The target was a fimbrial-type adhesion domain-containing protein from Enterobacteriaceae.

Target sequence: MKKKLTCLVFPALLLASSFCAEASTEDQSATLSISGAVVADADALCNISAKASAIYLRGDISNLINLGEVANNMTFVPLTIQGNEACVSQLKEGRFSYKFVGVADSIEGKALANASEGDSAAQGVAIGLFDDEGRPIDINHTVVLASQNRAQGIGFQVVKLNGKVATAGTVHGVLTIDVERL

Starting minibinder sequence: SFRFVNSAEVTEISSDGDRVRYRLRIKQTLLDENGEVLLQIRDVNEFTAPKGAEFLFYFEDNILKAKRIR

A model of the two together, with the target as the first chain:
């Protein structure tokens, strides 16, 4: 299945050619049109693919792990870096890392806060973040080096916050994955 | 079922004669059945092209590609 990333840069240029392009040195909105001949075949063109058709977090309130413990029932979302030959070369050189960004829990600042609201919301819990081996990742701070040689991704599991009484309910959160070039 | 929504933004970083360096910012957003955001992936590519170059960015077999259209 082909995903179309529609990145249209509107052409705007002097009418000296059959192509119009606009290159602005200021702010940019949703799209810019770039037209002309391609010359930079050596530039890395990469994308990150997350293999997820659904992310459901389930937990038995009587059997939650505590924040800081190793995951035992995480939902794992694999991440892969793919691209042209230059991109693959940069990946082999260790030029990529992941940072996991979001609203941190208010107790320890290490897990993703539960953004679910109202009477149905689970209390005393957060969404723990984990690597492929089930080791905890600190939100906003931990940087994970991307590699071809091991499974890469992010695991999610509901965790109990220290000093809180966990209650059953809904769990929701938004995680942003920032891909950084080294 | 959940779905990805993609967006991209291109900005000019610098220019040198008839060559322009661009930054392509890509955001992939996973939405749940109710349209609530669950996951965002933010990535940056840089490339150099002649002034006036026009590209279509697309995914083929989950690999980001660029095709010159003008």
């Amino acid at each position: 299945m082909k995903k179309k990333l529609t990145c249209l840069v509107f052409p705007a240029l002097l009418l000296a050619s059959s192509f119009c392009a606009e290159a602005s040195t200021e702010d940019q909105s949703a799209t810019l049109s770039i037209s002309g001949a391609v010359v930079a075949d050596a530039d890395a063109l990469c994308n990150i693919s997350a293999k997820a058709s659904a992310i459901y977090l389930r937990g038995d309130i009587s059997n939650l792990i505590n924040l800081g413990e190793v995951a035992n029932n995480m939902t794992f979302v694999p991440l892969t870096i793919q691209g042209n030959e230059a991109c693959v070369s940069q990946l082999k050189e260790g030029r990529f890392s992941y940072k996991f960004v979001g609203v941190a829990d208010s107790i320890e600042g290490k897990a993703l806060a539960n953004a679910s609201e109202g009477d149905s919301a689970a209390q005393g819990v957060a969404i723990g973040l984990f690597d492929d081996e089930g080791r905890p990742i600190d939100i906003n701070h931990t940087v994970v080096l991307a590699s071809q040689n091991r499974a890469q991704g992010i695991g999610f599991q509901v965790v109990k916050l220290n000093g809180k009484v966990a209650t059953a309910g809904t769990v929701h959160g938004v995680l942003t994955i920032d891909v950084e070039r080294l | 079922s959940f779905r990805f929504v993609n967006s991209a933004e291109v900005t000019e970083i610098s220019s040198d004669g008839d060559r322009v360096r661009y930054r392509l910012r890509i955001k992939q957003t996973l939405l749940d059945e109710n349209g609530e955001v669950l996951l965002q992936i933010r990535d940056v590519n840089e490339f150099t092209a002649p002034k006036g170059a026009e590209f279509l960015f697309y995914f083929e077999d989950n690999i980001l590609k660029a095709k010159r259209i003008r």

All structures and binding effects described here were predicted by computation rather than measured in a laboratory.

## Step 1: Q28N + Q40T

The binder's Gln28 hydrogen-bonded to the backbone of target Ile48, while Gln40 paired its backbone with target Leu175 and Ile177 and hydrogen-bonded to Thr176. Compared with the starting design, the first incumbent, Q28N + Q40T was predicted to reduce affinity. Both shorter residues kept their bonds to the target backbone, but the bond to Thr176 disappeared and the binder shifted. Either swap could have been responsible.

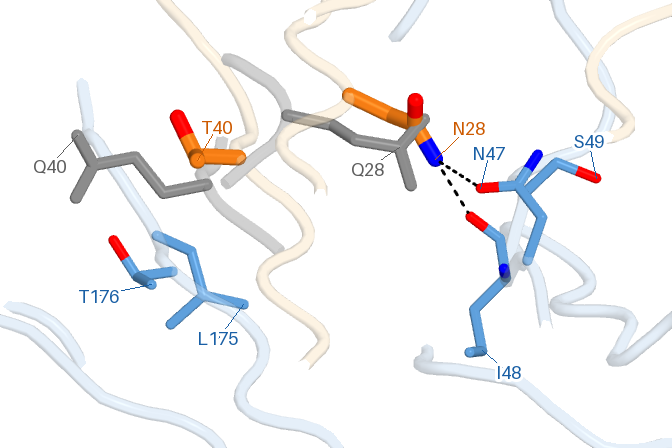
Q28N + Q40T, with old side chains in gray, new ones in orange, and target Asn47, Ile48, Ser49, Leu175 and Thr176 in blue. Each close-up shows one of several predicted models, with close polar atoms joined by dashes; some don't hold up in repeat predictions, and the text doesn't count them.

## Step 2: S7T + Q40T

Q40T was next combined with a swap at Ser7, in the binder's first strand, which had no lasting contact with the target. The modelled interaction was essentially unaffected. Thr7 remained uninvolved, and Thr40 again lay against target Thr176 without the hydrogen bond. That bond therefore seemed dispensable, making Q28N the likelier cause of the earlier loss.

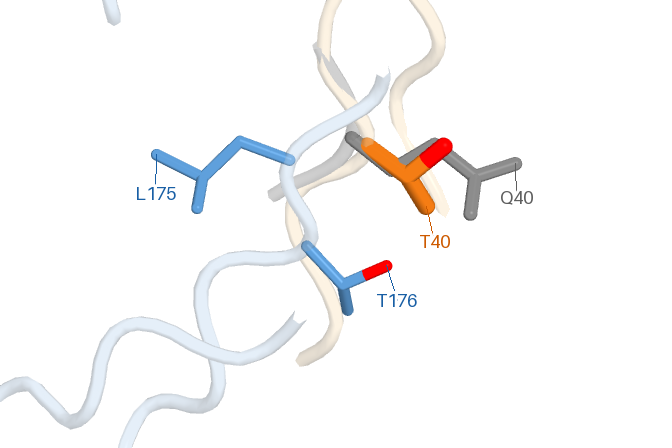
Q40T beside target Leu175 and Thr176.

## Step 3: I41V + L64Y

Ile41, in the binder's third strand, rested against target Ile48, Ala50 and Ile177. Leu64, in the fifth, met target Leu45, Cys46 and Asn47. The binder bearing both swaps was predicted to engage the target less tightly than the incumbent. Val41, one carbon smaller, no longer reached Ala50, and Tyr64 retained only Asn47, without the former hydrogen bond. Poorer nonpolar packing at either site may have caused the decline.

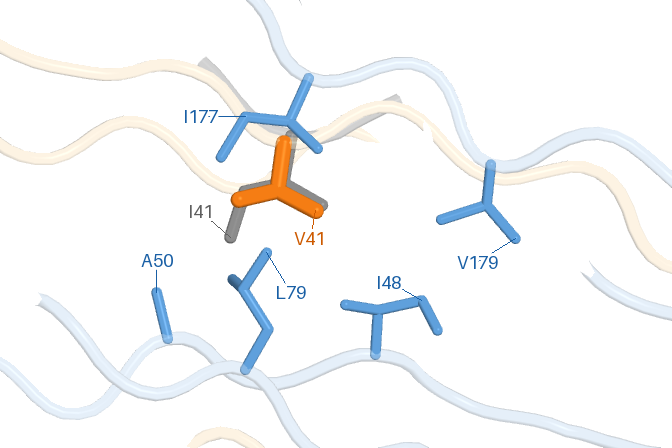
I41V among target Ile48, Ala50, Leu79, Ile177 and Val179.

## Step 4: F2N + L64F

Phe2, near the binder's amino terminus, lay across target Ser53, Ala54, Ile55 and Tyr56, and Leu64 adjoined the target's Leu45 to Asn47. This variant was computed to bind worse. It could not be placed reliably, so its contacts were unknown. A small polar asparagine would plausibly cover the Phe2 patch poorly, although a second aromatic at position 64 was also suspect.

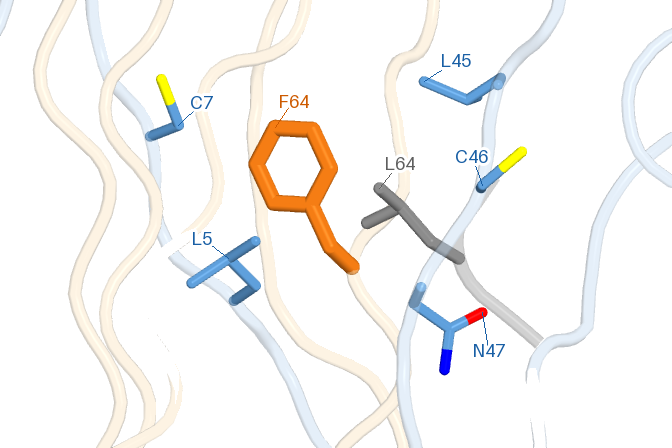
L64F, laid onto the earlier design's pose, near target Leu45, Cys46 and Asn47.

## Step 5: L38V + Q40T

The binder's Leu38 and Gln40 paired through their backbones with the target strand containing Leu175 and Ile177. The two swaps were expected to strengthen the complex, and the variant became the incumbent. The pairing persisted, and neither residue gained a partner. Valine and threonine are β-branched and favor extended backbones, so they may have steadied this strand, although L38V was never tested alone.

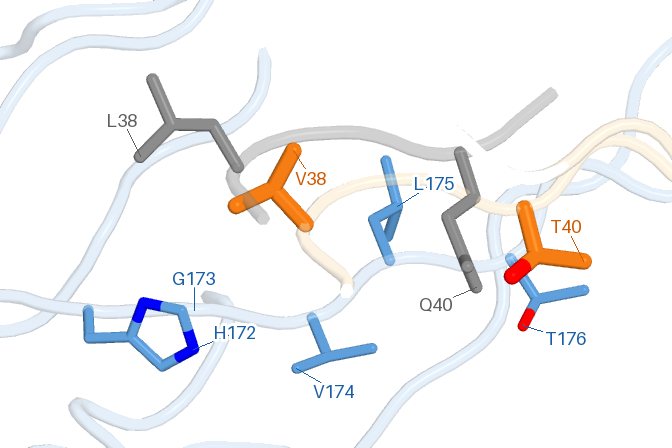
L38V + Q40T along the target segment from His172 to Thr176.

## Step 6: D43G + Y58R

In the new incumbent, the binder's Asp43 leaned against target Ile48, while Tyr58, in the fourth strand, made no persistent contact. The prediction was a far worse binder, with no dependable placement on the target. Glycine may have loosened the pairing strand, or losing the tyrosine ring may have disturbed the binder's fold.

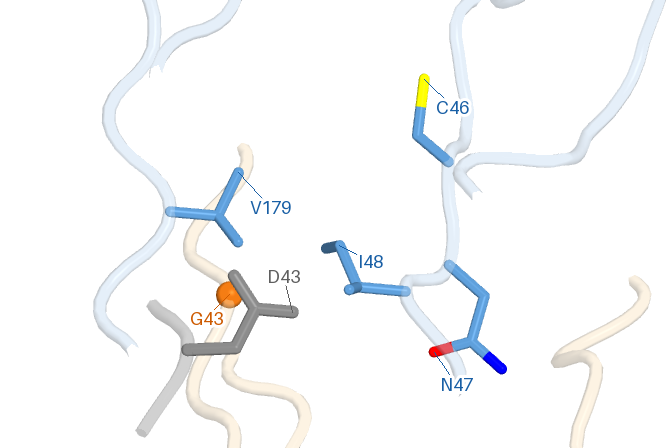
D43G near target Cys46, Asn47, Ile48 and Val179.

## Step 7: D32E

Asp32, in a binder loop, only grazed target His172. Relative to the incumbent, D32E was predicted to reduce affinity. Glu32 brushed target Ala54 instead, and the binder's Phe2 and Glu33 both lost hold of target Tyr56. With the charge unchanged, the extra methylene probably acted by repositioning the loop.

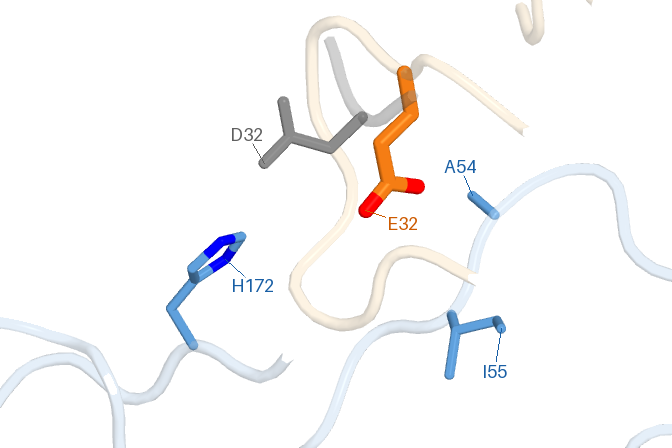
D32E with target Ala54, Ile55 and His172.

## Step 8: E33M + T48H

The binder's Glu33 lay against target Tyr56 and hydrogen-bonded to it, and Thr48 made a backbone hydrogen bond to target Asp43. The computed interaction suffered. Met33, lacking a carboxylate, left Tyr56. His48 kept its bond and added packing against target Asp43, but that aspartate lost its salt bridge to the binder's Arg21. Either polar loss could have contributed.

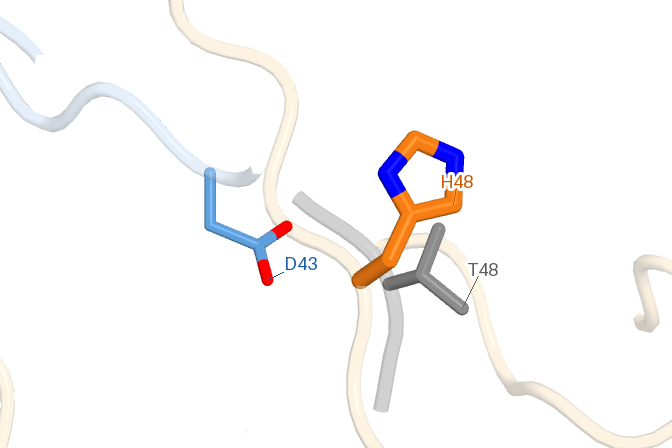
T48H beside target Asp43, with the old binder laid onto the new pose.

## Step 9: A66I

Ala66, in the binder's fifth strand, made only glancing contact with target Leu45. The binder bearing A66I was predicted to engage the target about as tightly as the incumbent, which was retained. Ile66 settled against Leu45, but the binder's Asn62 lost a backbone hydrogen bond to target Asn47, perhaps offsetting the gain.

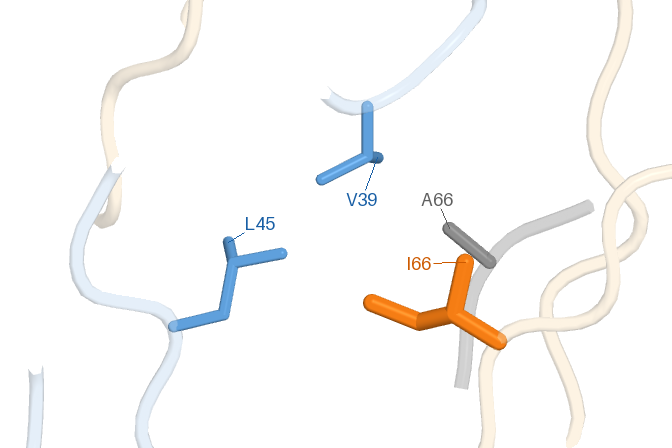
A66I near target Val39 and Leu45.

## Step 10: D43Y

This swap returned to the binder's Asp43, whose only partner was target Ile48. The variant bound better in the model and became the incumbent. Tyr43 spread across target Asn47, Ile48 and Val179 and hydrogen-bonded to Asn47. A ring with a polar tip probably suited this partly hydrophobic surface better than a short, charged side chain, even though the binder's Gln28 and Asn62 each lost a hydrogen bond.

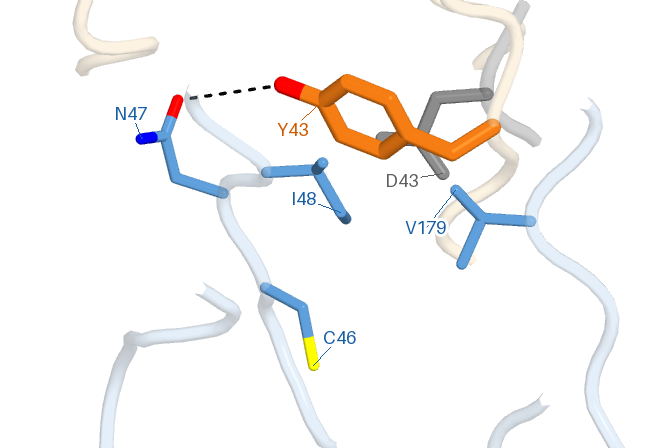
D43Y against target Cys46, Asn47, Ile48 and Val179.

## Step 11: L39P + A49G

Leu39, within the binder's pairing strand, nestled against target Leu175 and Ile177, whereas Ala49 just reached target Val38. The swaps were expected to weaken the complex greatly, and no trustworthy pose emerged. Proline lacks an amide hydrogen and distorts β-strands, which made it the likelier cause, though glycine could also have loosened the strand.

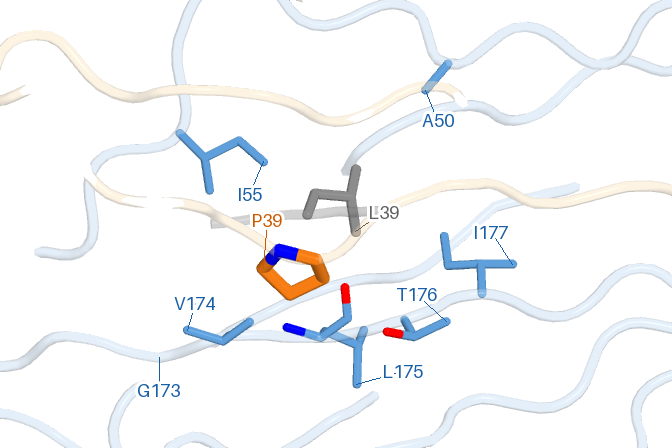
L39P, laid onto the earlier design's pose, near target Ile55, Leu175 and Ile177.

## Step 12: Y22F + A53E

Neither Tyr22, in the binder's second strand, nor Ala53, in a loop, had a regular partner on the target. The predicted result was a much worse binder. The new residues also stayed uninvolved, while the binder's Phe47 and Thr48 rearranged around target Ala42 and Asp43. These modest changes did not explain so large a loss.

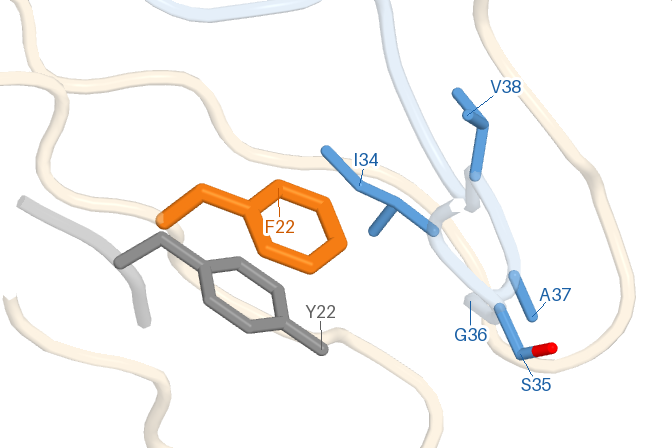
Y22F near the target segment from Ile34 to Val38.

## Step 13: E36R + V37P + A66I

In the loop before the binder's pairing strand, Glu36 skimmed target His172, and Val37 made a backbone hydrogen bond to it while touching target Val174. Ala66 was now out of steady contact. Together, the swaps were predicted to enhance affinity over the incumbent, and all three were carried forward.

Arg36 lay along His172, Pro37 kept the hydrogen bond but left Val174, and Ile66 met target Leu45. Since A66I alone had been neutral in an earlier background, the loop swaps seemed the likelier source, perhaps through arginine's longer reach or proline's rigidity.

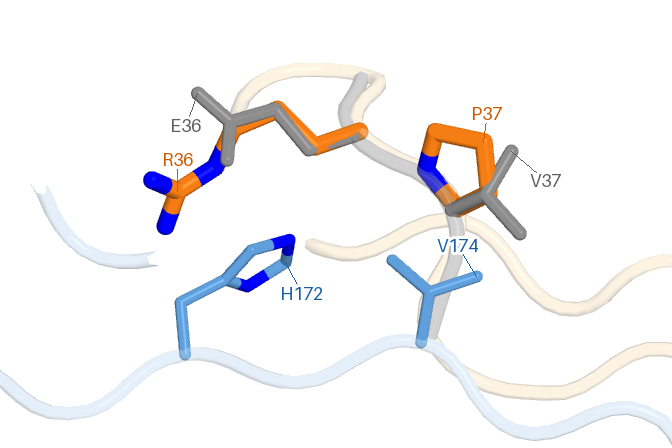
E36R + V37P near target His172 and Val174, with the old binder laid onto the new pose.

## Step 14: R68Q

Arg68, near the binder's carboxyl terminus, rested on target Val38. The predicted interaction was largely unaffected by the swap, and the incumbent stayed. Gln68 made the same contact, suggesting that it depended on the aliphatic part of the side chain rather than on charge.

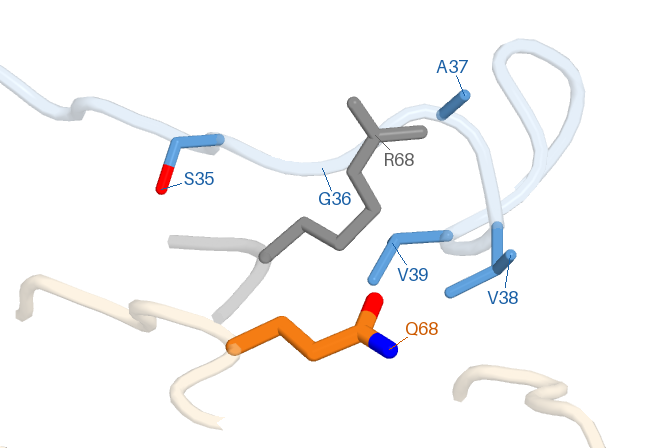
R68Q alongside the target segment from Ser35 to Val39.

## Step 15: F4W + A8V

In the binder's first strand, Phe4 lightly touched target Ala50 and Ala52, and Ala8 grazed target Leu8. The binder bearing both swaps was computed to engage the target more tightly and replaced the incumbent. Trp4 covered Ala50 and hydrogen-bonded to the backbone of Ala52, whereas Val8 found no lasting partner. The larger indole, with its hydrogen-bond donor, offered a plausible explanation, although the swaps were not separated.

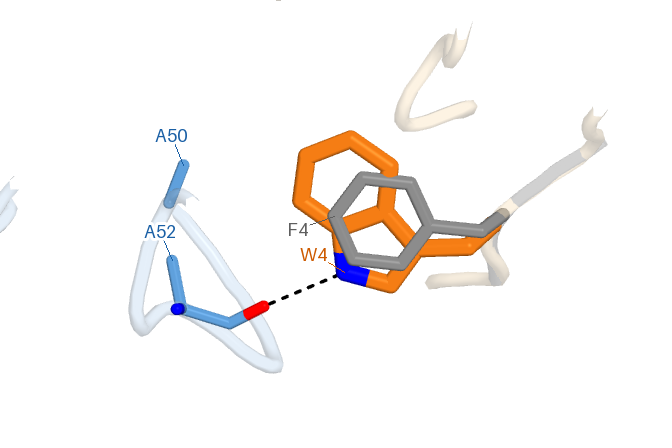
F4W at target Ala50 and Ala52, with the old binder laid onto the new pose.

## Step 16: R36P + L64R

The binder's Arg36 lay against target His172, while Leu64 by now only brushed target Leu32, Ser33 and Asn47. This variant was predicted to bind far worse. Both new residues kept the same partners, but the binder's Glu33 lost its hydrogen bond to target Tyr56. Consecutive prolines may have strained the loop, or position 64 may have tolerated charge poorly; the contacts alone did not account for the size of the drop.

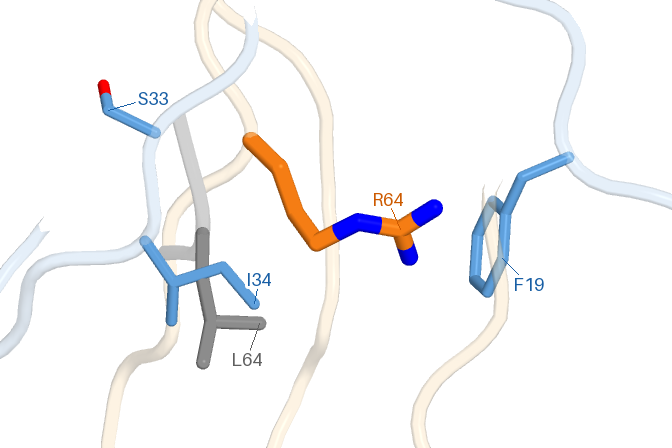
L64R near target Phe19, Ser33 and Ile34, with the old binder laid onto the new pose.

## Step 17: E60F

Glu60, in the binder's fourth strand, had marginal contact with target Ala23 and Gln28. E60F was expected to leave the complex about as strong as before and was not adopted. Phe60 formed no stable contact, so the added ring apparently had nothing to cover.

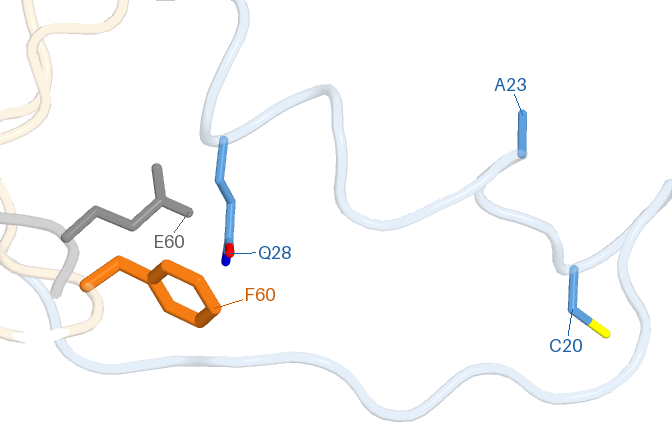
E60F near target Cys20, Ala23 and Gln28.

## What the predictions favored

The best design overall came from step 15. It carried F4W + A8V + E36R + V37P + L38V + Q40T + D43Y + A66I and was predicted, with a confidently modelled interface, to bind far better than the starting design.

Final sequence: SFRWVNSVEVTEISSDGDRVRYRLRIKQTLLDENGRPVLTIRYVNEFTAPKGAEFLFYFEDNILKIKRIR

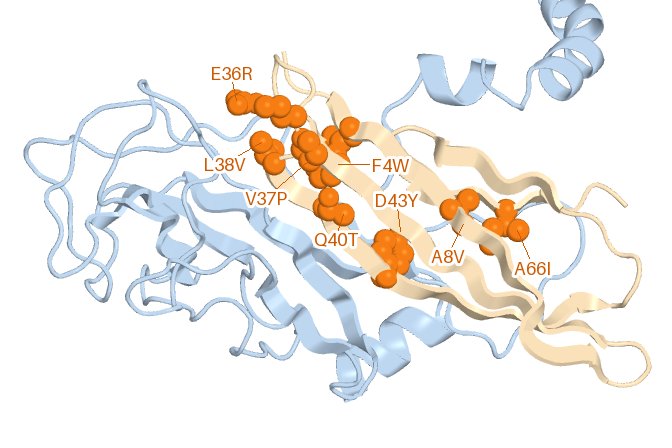
The final complex, with the target in pale blue, the binder in pale orange and the side chains that differ from the start as orange spheres.

The predictions favored a binder whose residues 38, 40 and 42 paired their backbones with target Leu175, Ile177 and Val179. β-branched residues suited 38 and 40, and Arg42 added a salt bridge to target Asp178. Between them, the hydrophobic Leu39 and Ile41 covered target Ile48, Ala50, Ile55, Leu175 and Ile177. Tyrosine at binder position 43, meeting target Asn47, Ile48 and Val179, gave the only predicted gain traceable to a single swap.

Around this core, the favored binder had aromatic rings at positions 2 and 4 for the target's Ala50 to Tyr56 stretch, Glu33 bonded to target Tyr56, Arg36 and Pro37 at target His172, and Arg21 paired with target Asp43. Binder positions 60 and 68 tolerated the swaps tried.

The predictions argued against lengthening the binder's Asp32. On the less certain evidence of combined swaps, they also disfavored proline or glycine within the pairing strand, smaller side chains at 2, 28 or 41, aromatic or charged replacements for Leu64, and the pairs E33M + T48H and Y22F + A53E.